The starting design is a 119-residue nanobody, modelled against a bAvd-like domain-containing protein, where it lies across a largely helical surface.

Target sequence: MTMSPEGAPRQRGLVLLNKAEKLIIDLAPTIDKVPKHQRYRYAARLEDALWDLVARIIEAVASGQKSKIYRIEEQLRFIHSLLRHGAERKLVRPARVGEAAQQLREIGAMIGAWRKRLQ

Starting nanobody: DVQLVESGGGLVQAGGSLRLSCAASGFTFDVYAMYWGRQAPGKGREWVSGILGERGMKAYAKSVKGRFTISRDNAKNTLYLQMNNLKPEDTALYYCARAVAGPDLQLYWGQGTQVTVSS

Predicted complex (target, then binder):
């Protein structure tokens, strides 16, 4: 059996991971609809960026280091930029960008709270 | 109680292959995202691969893409990592982890299985 030895749950890390996974699931239909000529240039890059967000969250939870939290914040900004680029290129509907941006803001707010606890 | 037990590690020459297993119990395996991570001596923990429960979407760290394959057998409650074309830099303790959904706030990790790749 593997459980955290902490007296209180580490909700910020676990909830963050769940929200990043949901973002991937919610964007999957959009990624699947990207035209063939943009699959490697855009769709694959967006999908990789979303999974890199997951990877950065896992690494931050495992280490507890503030530097790893900053890497998550960097990735959130990058994903947002990719979504805006997609909307400008008409590869992602603007409404989908708005929905994803809200999800990114929720993750960002949790990152801020987590960072404050590490002070 | 949630349990994750990794196996299949060992000593292998560069270019070789290994298949890791993670036996899971104490939860409804098929609905949870599962992850492989690793920790090499003197380095922080690194995300290696993930597989989502609902859609079976898979992803890999850049360093292992094309060489490693994640899979799951929901009937056997087992997660797998097929590792091909192994390199000395793949030497690490490999562990599986369960993503958490809903109010379960604990992060579950296995004990790990050692993979050592000689040149």
């Amino acid at each position: 059996m593997t459980m955290s030895p902490e007296g209180a749950p580490r909700q910020r890390g676990l909830v963050l991971l769940n929200k990043a996974e949901k973002l991937i699931i919610d964007l999957a239909p959009t990624i699947d609809k990207v035209p063939k000529h943009q699959r490697y240039r855009y769709a694959a890059r967006l999908e990789d960026a979303l999974w890199d967000l997951v990877a950065r969250i896992i690494e931050a939870v495992a280490s507890g280091q503030k530097s790893k939290i900053y890497r998550i914040e960097e990735q959130l900004r990058f994903i947002h930029s990719l979504l805006r680029h997609g909307a400008e290129r008409k590869l992602v509907r603007p409404a989908r960008v708005g929905e994803a941006a809200q999800q990114l803001r929720e993750i960002g707010a949790m990152i801020g709270a987590w960072r404050k606890r590490l002070q | 109680d949630v349990q994750l037990v990794e196996s299949g590690g060992g000593l292998v020459q560069a270019g070789g292959s290994l298949r890791l297993s993670c036996a899971a119990s104490g939860f409804t395996f098929d609905v949870y995202a599962m992850y492989w991570g690793r920790q090499a001596p003197g380095k922080g923990r690194e995300w290696v691969s993930g597989i989502l429960g609902e859609r079976g979407m898979k992803a890999y760290a850049k360093s292992v893409k094309g060489r490693f394959t994640i899979s799951r057998d929901n009937a056997k409650n087992t997660l797998y990592l097929q590792m091909n074309n192994l390199k000395p830099e793949d030497t690490a303790l490999y562990y599986c982890a369960r993503a958490v959904a809903g109010p379960d706030l604990q992060l579950y990790w296995g004990q790990g299985t050692q993979v050592t790749v000689s040149s």

Numbering runs sequentially along each chain, not by an antibody scheme. In CDR1, the binder's Y35 hydrogen-bonds to target E21 and rests against V54 and I58. From CDR2, L52, M57 and A59 cover a target patch that includes I24, I25 and W51, while L107 in CDR3 meets target V61. The framework also takes part: W47 lies on target W51, A55 and I58, R45 touches target A62, and K65 forms a salt bridge with target D48. All structures and outcomes here come from computation, not from experiment.

## L105F

Problem: Briefly, what is L105F predicted to do to binding?

Solution: Impair it. The binder's L105, in CDR3, only grazes target P9 and V15. With phenylalanine, the mutant cannot be placed reliably on the target. A rigid aromatic ring may be hard to accommodate here, but no contacts are available to confirm that. The starting sequence remains the working design.

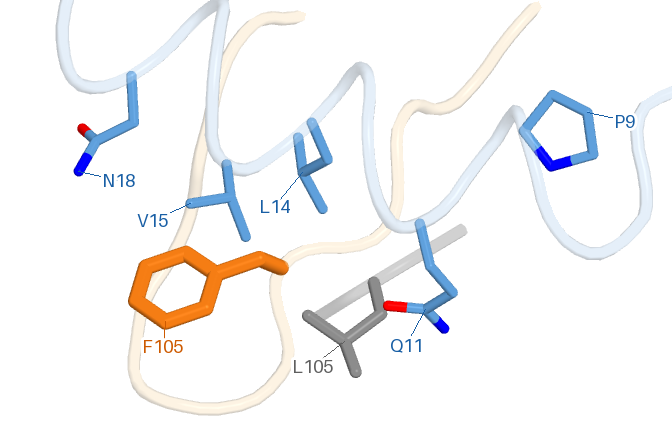
L105F, with the old side chain in gray, the new one in orange, and target residues including P9 and V15 in blue. Here and below, any dashes link polar atoms that lie close in one sampled model; the text counts only contacts that most of the models share.

## L107K

Problem: Up, down or flat: predicted binding after L107K?

Solution: Down. L107 in CDR3 makes a hydrophobic contact with target V61, and the lysine mutant has no dependable pose. A charged side chain probably pays a price for shedding water beside valine. Leucine stays.

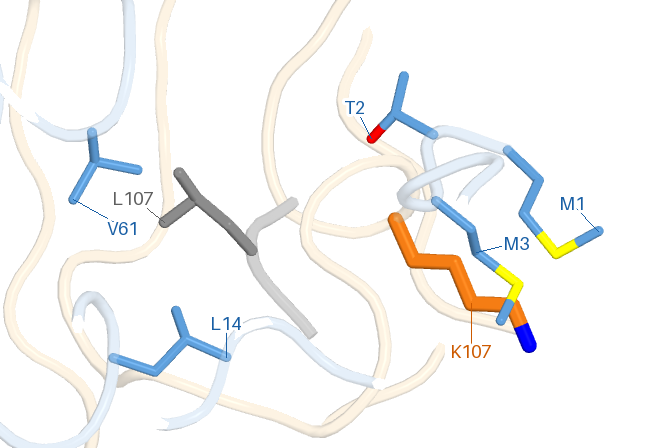
L107K laid onto the earlier design's pose, near target L14 and V61.

## Y35F

Problem: Say whether Y35F is expected to hurt or help binding.

Solution: It hurts. Phenylalanine keeps the ring that lies against target V54 and I58, but lacks the hydroxyl that bonds to E21. The mutant's placement is uncertain, so blaming that missing bond is an inference. Tyrosine stays.

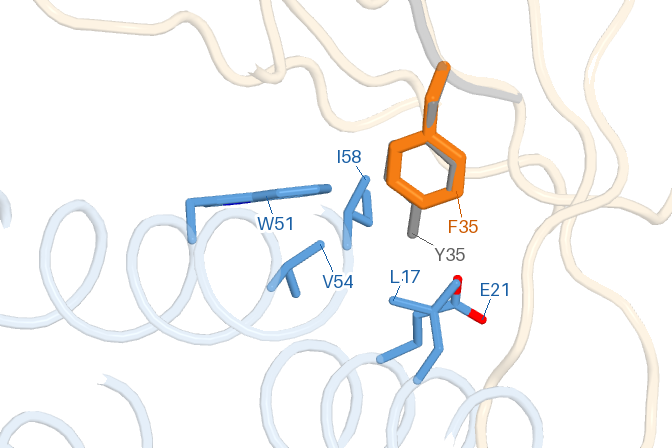
Y35F laid onto the earlier design's pose, with target E21, V54 and I58.

## A33S

Problem: Is modelled binding worse or better with A33S?

Solution: Better. This CDR1 position only brushes target E21, as either alanine or serine. Elsewhere, binder Y35 gains contact with target L17, and binder W109 with target I58. A small hydroxyl plausibly suits a neighbouring carboxylate, although the direct contacts do not explain the gain. A33S enters the working design.

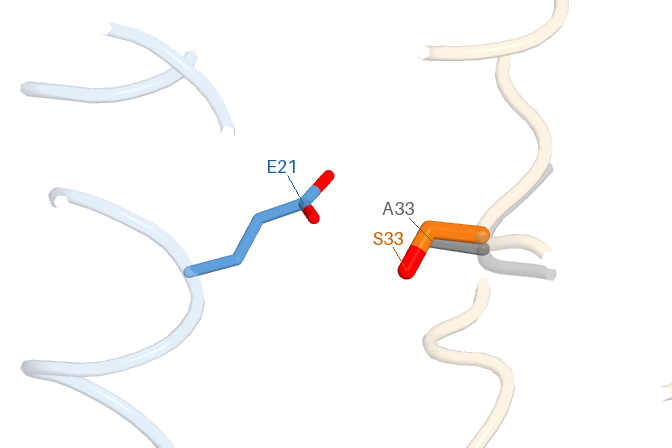
A33S beside target E21.

## L105P

Problem: In a word or two, what is the predicted binding consequence of L105P?

Solution: Large improvement. In the working design, L105 now lies against target L16, V61 and W114. Proline keeps L16 and W114, the pose shifts, and the binder's D104 forms a salt bridge with target R117. Because proline restricts the backbone, it may hold CDR3 in a shape that suits this surface. L105P is carried forward with A33S.

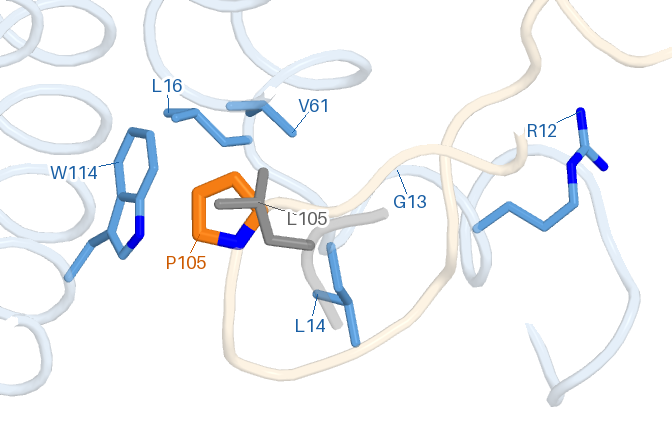
L105P among target residues including L16, V61 and W114.

## V31D

Problem: Does V31D strengthen or weaken the modelled complex?

Solution: Weakens it. V31 in CDR1 rests on target R12, and aspartate turns that contact into a salt bridge. The binder shifts and gains other contacts, including a hydrogen bond from its Y32 to R12. However, binder W47 loses its contact with target W51 and its backbone hydrogen bond to E59, and binder L52 leaves target I25. The new charge pair apparently cannot repay the disturbance along the helices. Valine stays.

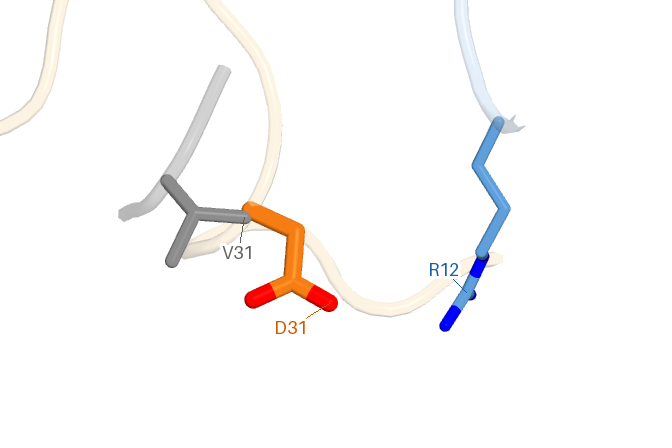
V31D beside target R12.

## L107Y

Problem: Briefly, how does L107Y affect computed binding?

Solution: Impairs it greatly. Leucine sits against target I58 and V61, whereas tyrosine meets L14 instead, in a shifted pose. The salt bridge from binder D104 to target R117 disappears, as does the contact of binder P105 with target L16. Together with the lysine mutant, this suggests that the site prefers a moderately sized, nonpolar side chain. L107 is retained.

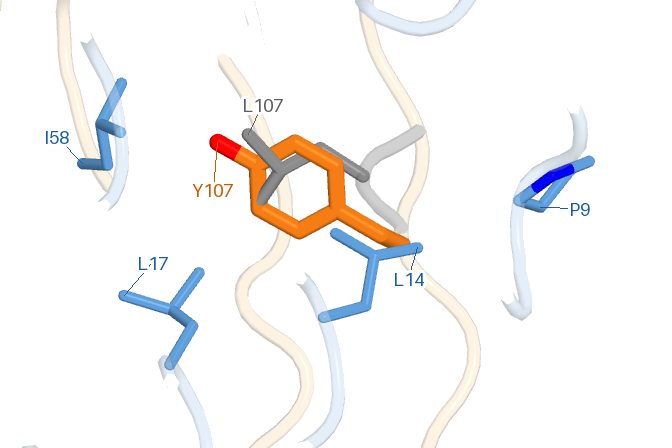
L107Y with the old binder laid onto the new pose, near target L14 and I58.

## Y35R

Problem: Does predicted binding go up, go down or stay flat after Y35R?

Solution: Far down. Binder Y35 now touches target L17 and I58 while bonding to E21. Arginine could in principle pair with that glutamate, yet no trustworthy arrangement of the complex emerges. A flexible, charged chain is probably a poor substitute for a ring between hydrophobic residues. The change is dropped.

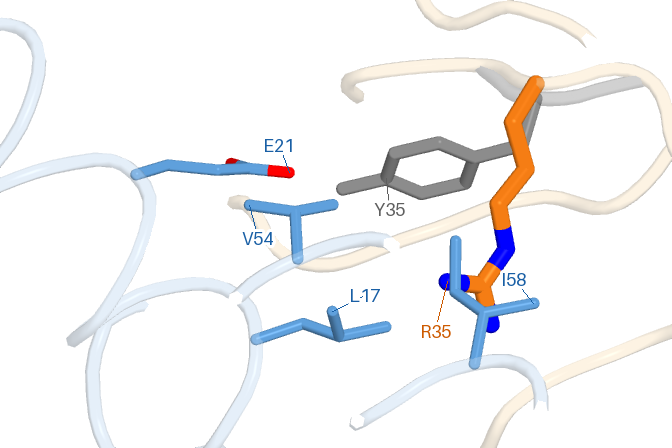
Y35R laid onto the earlier design's pose, with target L17, E21 and I58.

## A101D

Problem: Say whether A101D hurts or helps modelled binding.

Solution: It helps. A101 in CDR3 hardly reaches target V15, but aspartate lies against R12 and hydrogen-bonds to the backbone of G13. Its neighbours close in on the same target loop: binder A99 meets G13 and L14, and binder G102 gains a backbone-to-backbone hydrogen bond with V15. These gains seem to outweigh losing the D104 salt bridge to target R117 and the P105 contact with target L16. A101D joins A33S/L105P in the working design.

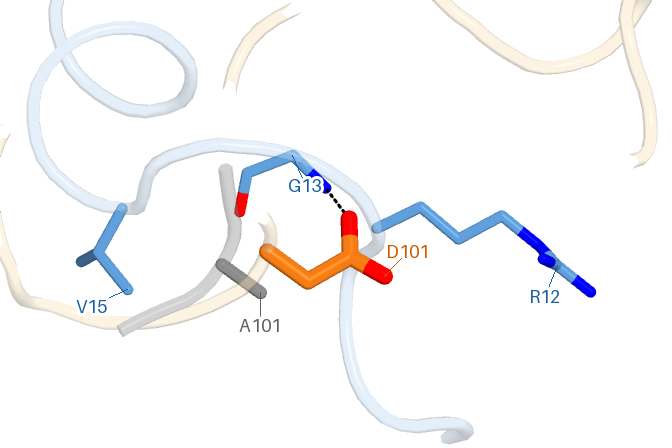
A101D with target R12, G13 and V15.

## Y35N

Problem: Is binding expected to be worse or better with Y35N?

Solution: Much worse. Asparagine still touches target I58, but reaches neither L17 nor E21. Binder W109 also loses target I58, although P105 picks up target V61. A polar group alone seems insufficient, since it needs a side chain long enough to deliver it to the glutamate. Y35 is kept.

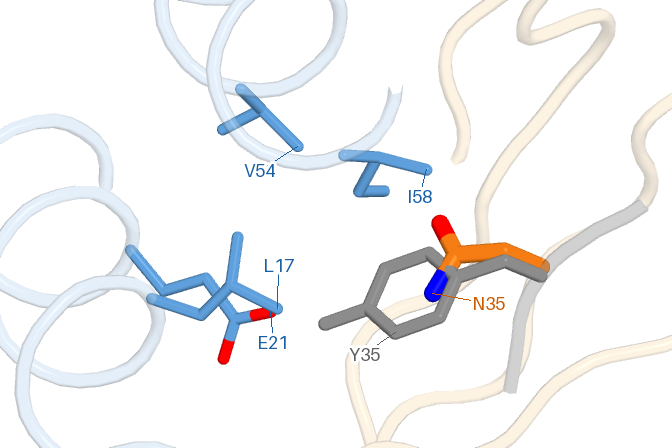
Y35N with target L17, E21, V54 and I58.

## Q106E

Problem: What is the computed binding consequence of Q106E?

Solution: Negligible. Q106 in CDR3 skims target L14 and V61, and glutamate skims only V61. With so little contact, the added charge presumably has little to act on. The working design keeps glutamine.

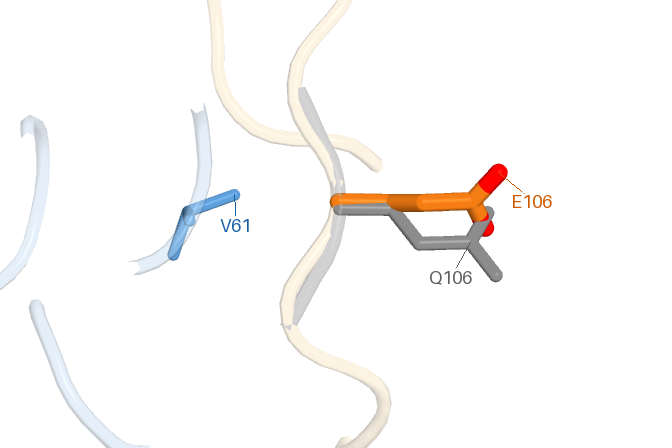
Q106E near target V61.

## Y32W

Problem: Is Y32W predicted to strengthen or weaken the complex?

Solution: Weaken it. Y32 in CDR1 leans on target R12, while the larger tryptophan finds no consistent partner. Binder G102 loses its backbone bonds to target G13 and V15, and W47 no longer rests against target E59. Binder D104 and P105 regain target R117 and L16, respectively, but the hold on the target loop appears to matter more. Tyrosine stays.

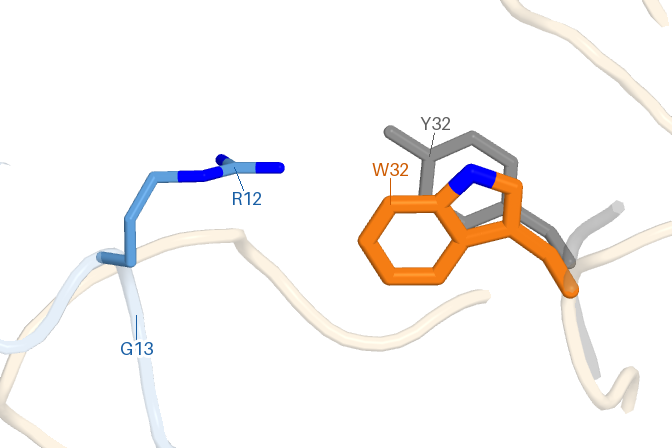
Y32W beside target R12 and G13.

## D101E

Problem: Briefly, what does D101E do to modelled binding?

Solution: Impairs it severely. Glutamate carries the same charge and touches target R12 and G13, but lacks aspartate's hydrogen bond to the G13 backbone. Both backbone bonds from binder G102 to that loop also go, and the return of the salt bridge from D104 to target R117 does not compensate. One extra methylene probably spoils the spacing between the two loops. D101 is retained.

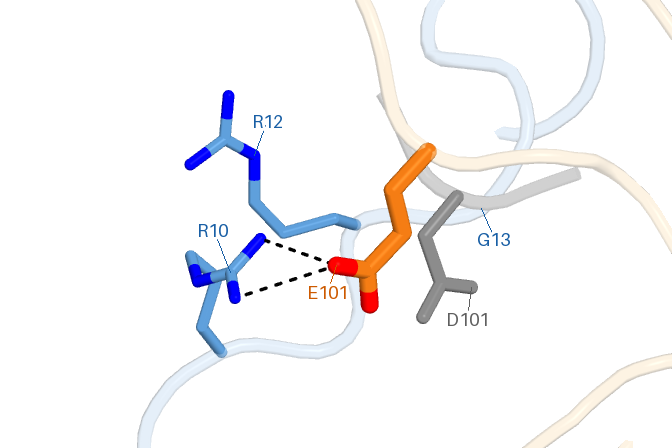
D101E with target R10, R12 and G13.

## L52M

Problem: Up, down or flat: expected binding after L52M?

Solution: Essentially flat. L52 in CDR2 lies against target E21, I25 and W51. Methionine keeps these and adds I24, with no evident benefit. Either hydrophobic side chain seems to cover the patch adequately, and the working design keeps leucine.

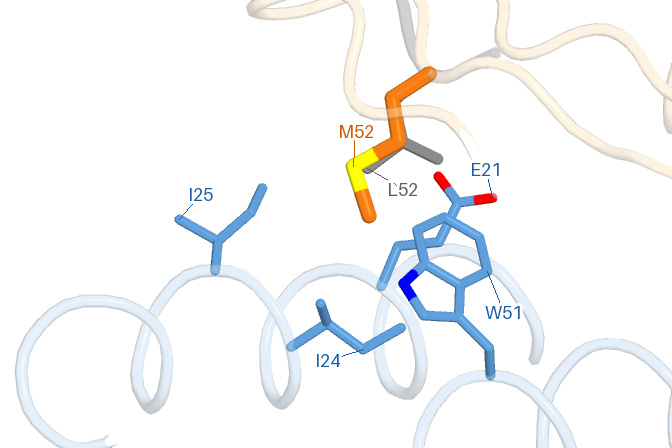
L52M among target E21, I24, I25 and W51.

## P105F

Problem: Say whether P105F hurts or helps predicted binding.

Solution: It hurts badly. Proline now contacts just W114 on the target, and phenylalanine adds L14 and L16. Over in the framework, however, R45 loses target A62 and W47 stops resting against target E59. The ring may gain its local contacts at the expense of the CDR3 shape and the seating of the whole binder. Proline stays.

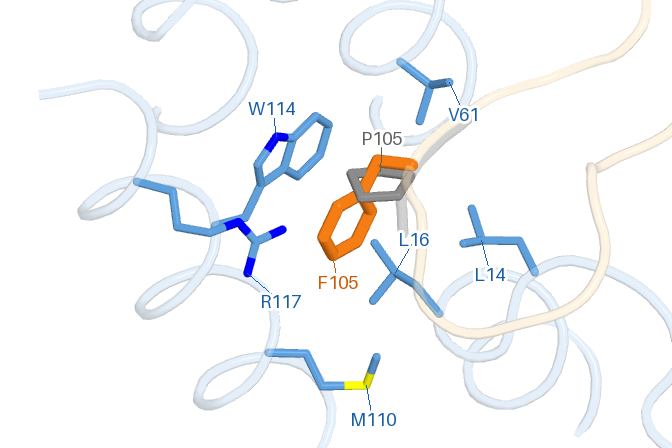
P105F with target residues including L14, L16 and W114.

## P105Y

Problem: Is computed binding worse or better with P105Y?

Solution: Much worse. Tyrosine keeps target W114, reaches L16 and R117, and hydrogen-bonds to the backbone of M110. Binder W47 again loses its packing against target E59. Leucine, phenylalanine and tyrosine all touch more of the target than proline does and all fare worse, which suggests that compactness or backbone restraint is what counts here. P105 is kept.

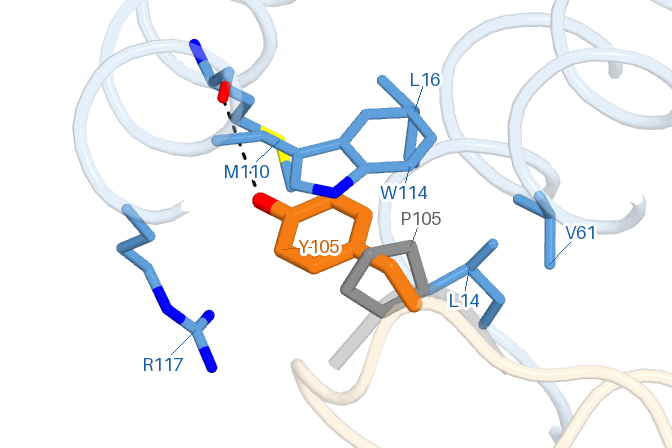
P105Y with target residues including L16, M110, W114 and R117.

## Y35F in a new background

Problem: With A33S/A101D/L105P in place, does Y35F strengthen or weaken the modelled complex?

Solution: Weakens it greatly. This time there is a pose to inspect. The ring keeps target L17 and I58 and adds L14, but its bond to E21 is gone. The binder shifts: S33 loses the hydrogen bond it now makes to target E21, R45 leaves target A62, and W47 loses its backbone bond to target E59. New contacts, such as a backbone bond between binder V31 and target R12, do not make up the difference. The hydroxyl appears to help position the whole nanobody, and tyrosine stays.

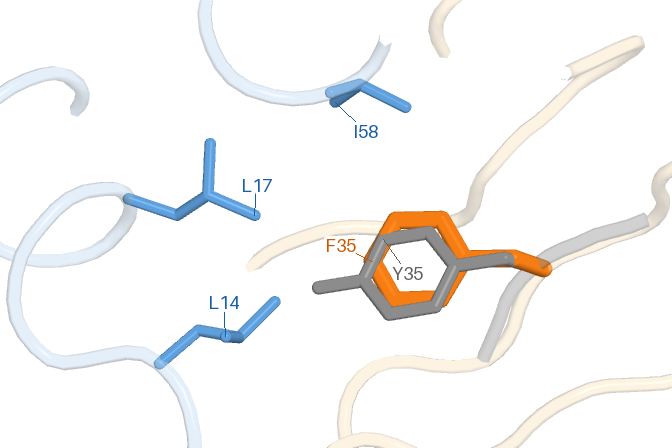
Y35F with the old binder laid onto the new pose, near target L14, L17 and I58.

## What this target wants

The best design is A33S/A101D/L105P. It is predicted to bind far better than the start, and its interface is modelled with confidence.

Final nanobody: DVQLVESGGGLVQAGGSLRLSCAASGFTFDVYSMYWGRQAPGKGREWVSGILGERGMKAYAKSVKGRFTISRDNAKNTLYLQMNNLKPEDTALYYCARAVDGPDPQLYWGQGTQVTVSS

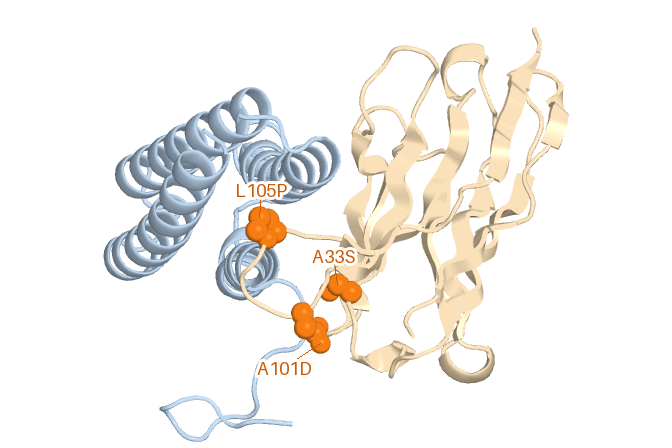
The final complex, with the target in pale blue, the binder in pale orange and the side chains of A33S/A101D/L105P as orange spheres.

On the target's helices, the predictions favor tyrosine at binder position 35, with its ring against L17 and I58 and its hydroxyl on E21, supported by a small hydrogen-bond donor at position 33. They favor leucine at 107 against target V61, and accept leucine or methionine at 52 over target I25 and W51. Framework residues R45, W47, K65 and W109 extend the interface, although no mutant tests them directly.

At the target loop from R12 to V15, the predictions favor a close fit: valine at binder position 31 and tyrosine at 32 against R12, and a short aspartate at 101, beside the backbone pairing made by G102. At 105 they favor proline against target W114.

The changes they disfavor are those that remove the hydroxyl or ring at 35, lengthen the acid at 101, enlarge the ring at 32, place aromatics at 105 or 107, or put aspartate at 31 or lysine at 107. An extra salt bridge or contact is no assurance of better predicted binding, especially when it unsettles the loop pairing or the framework's seat on the helices.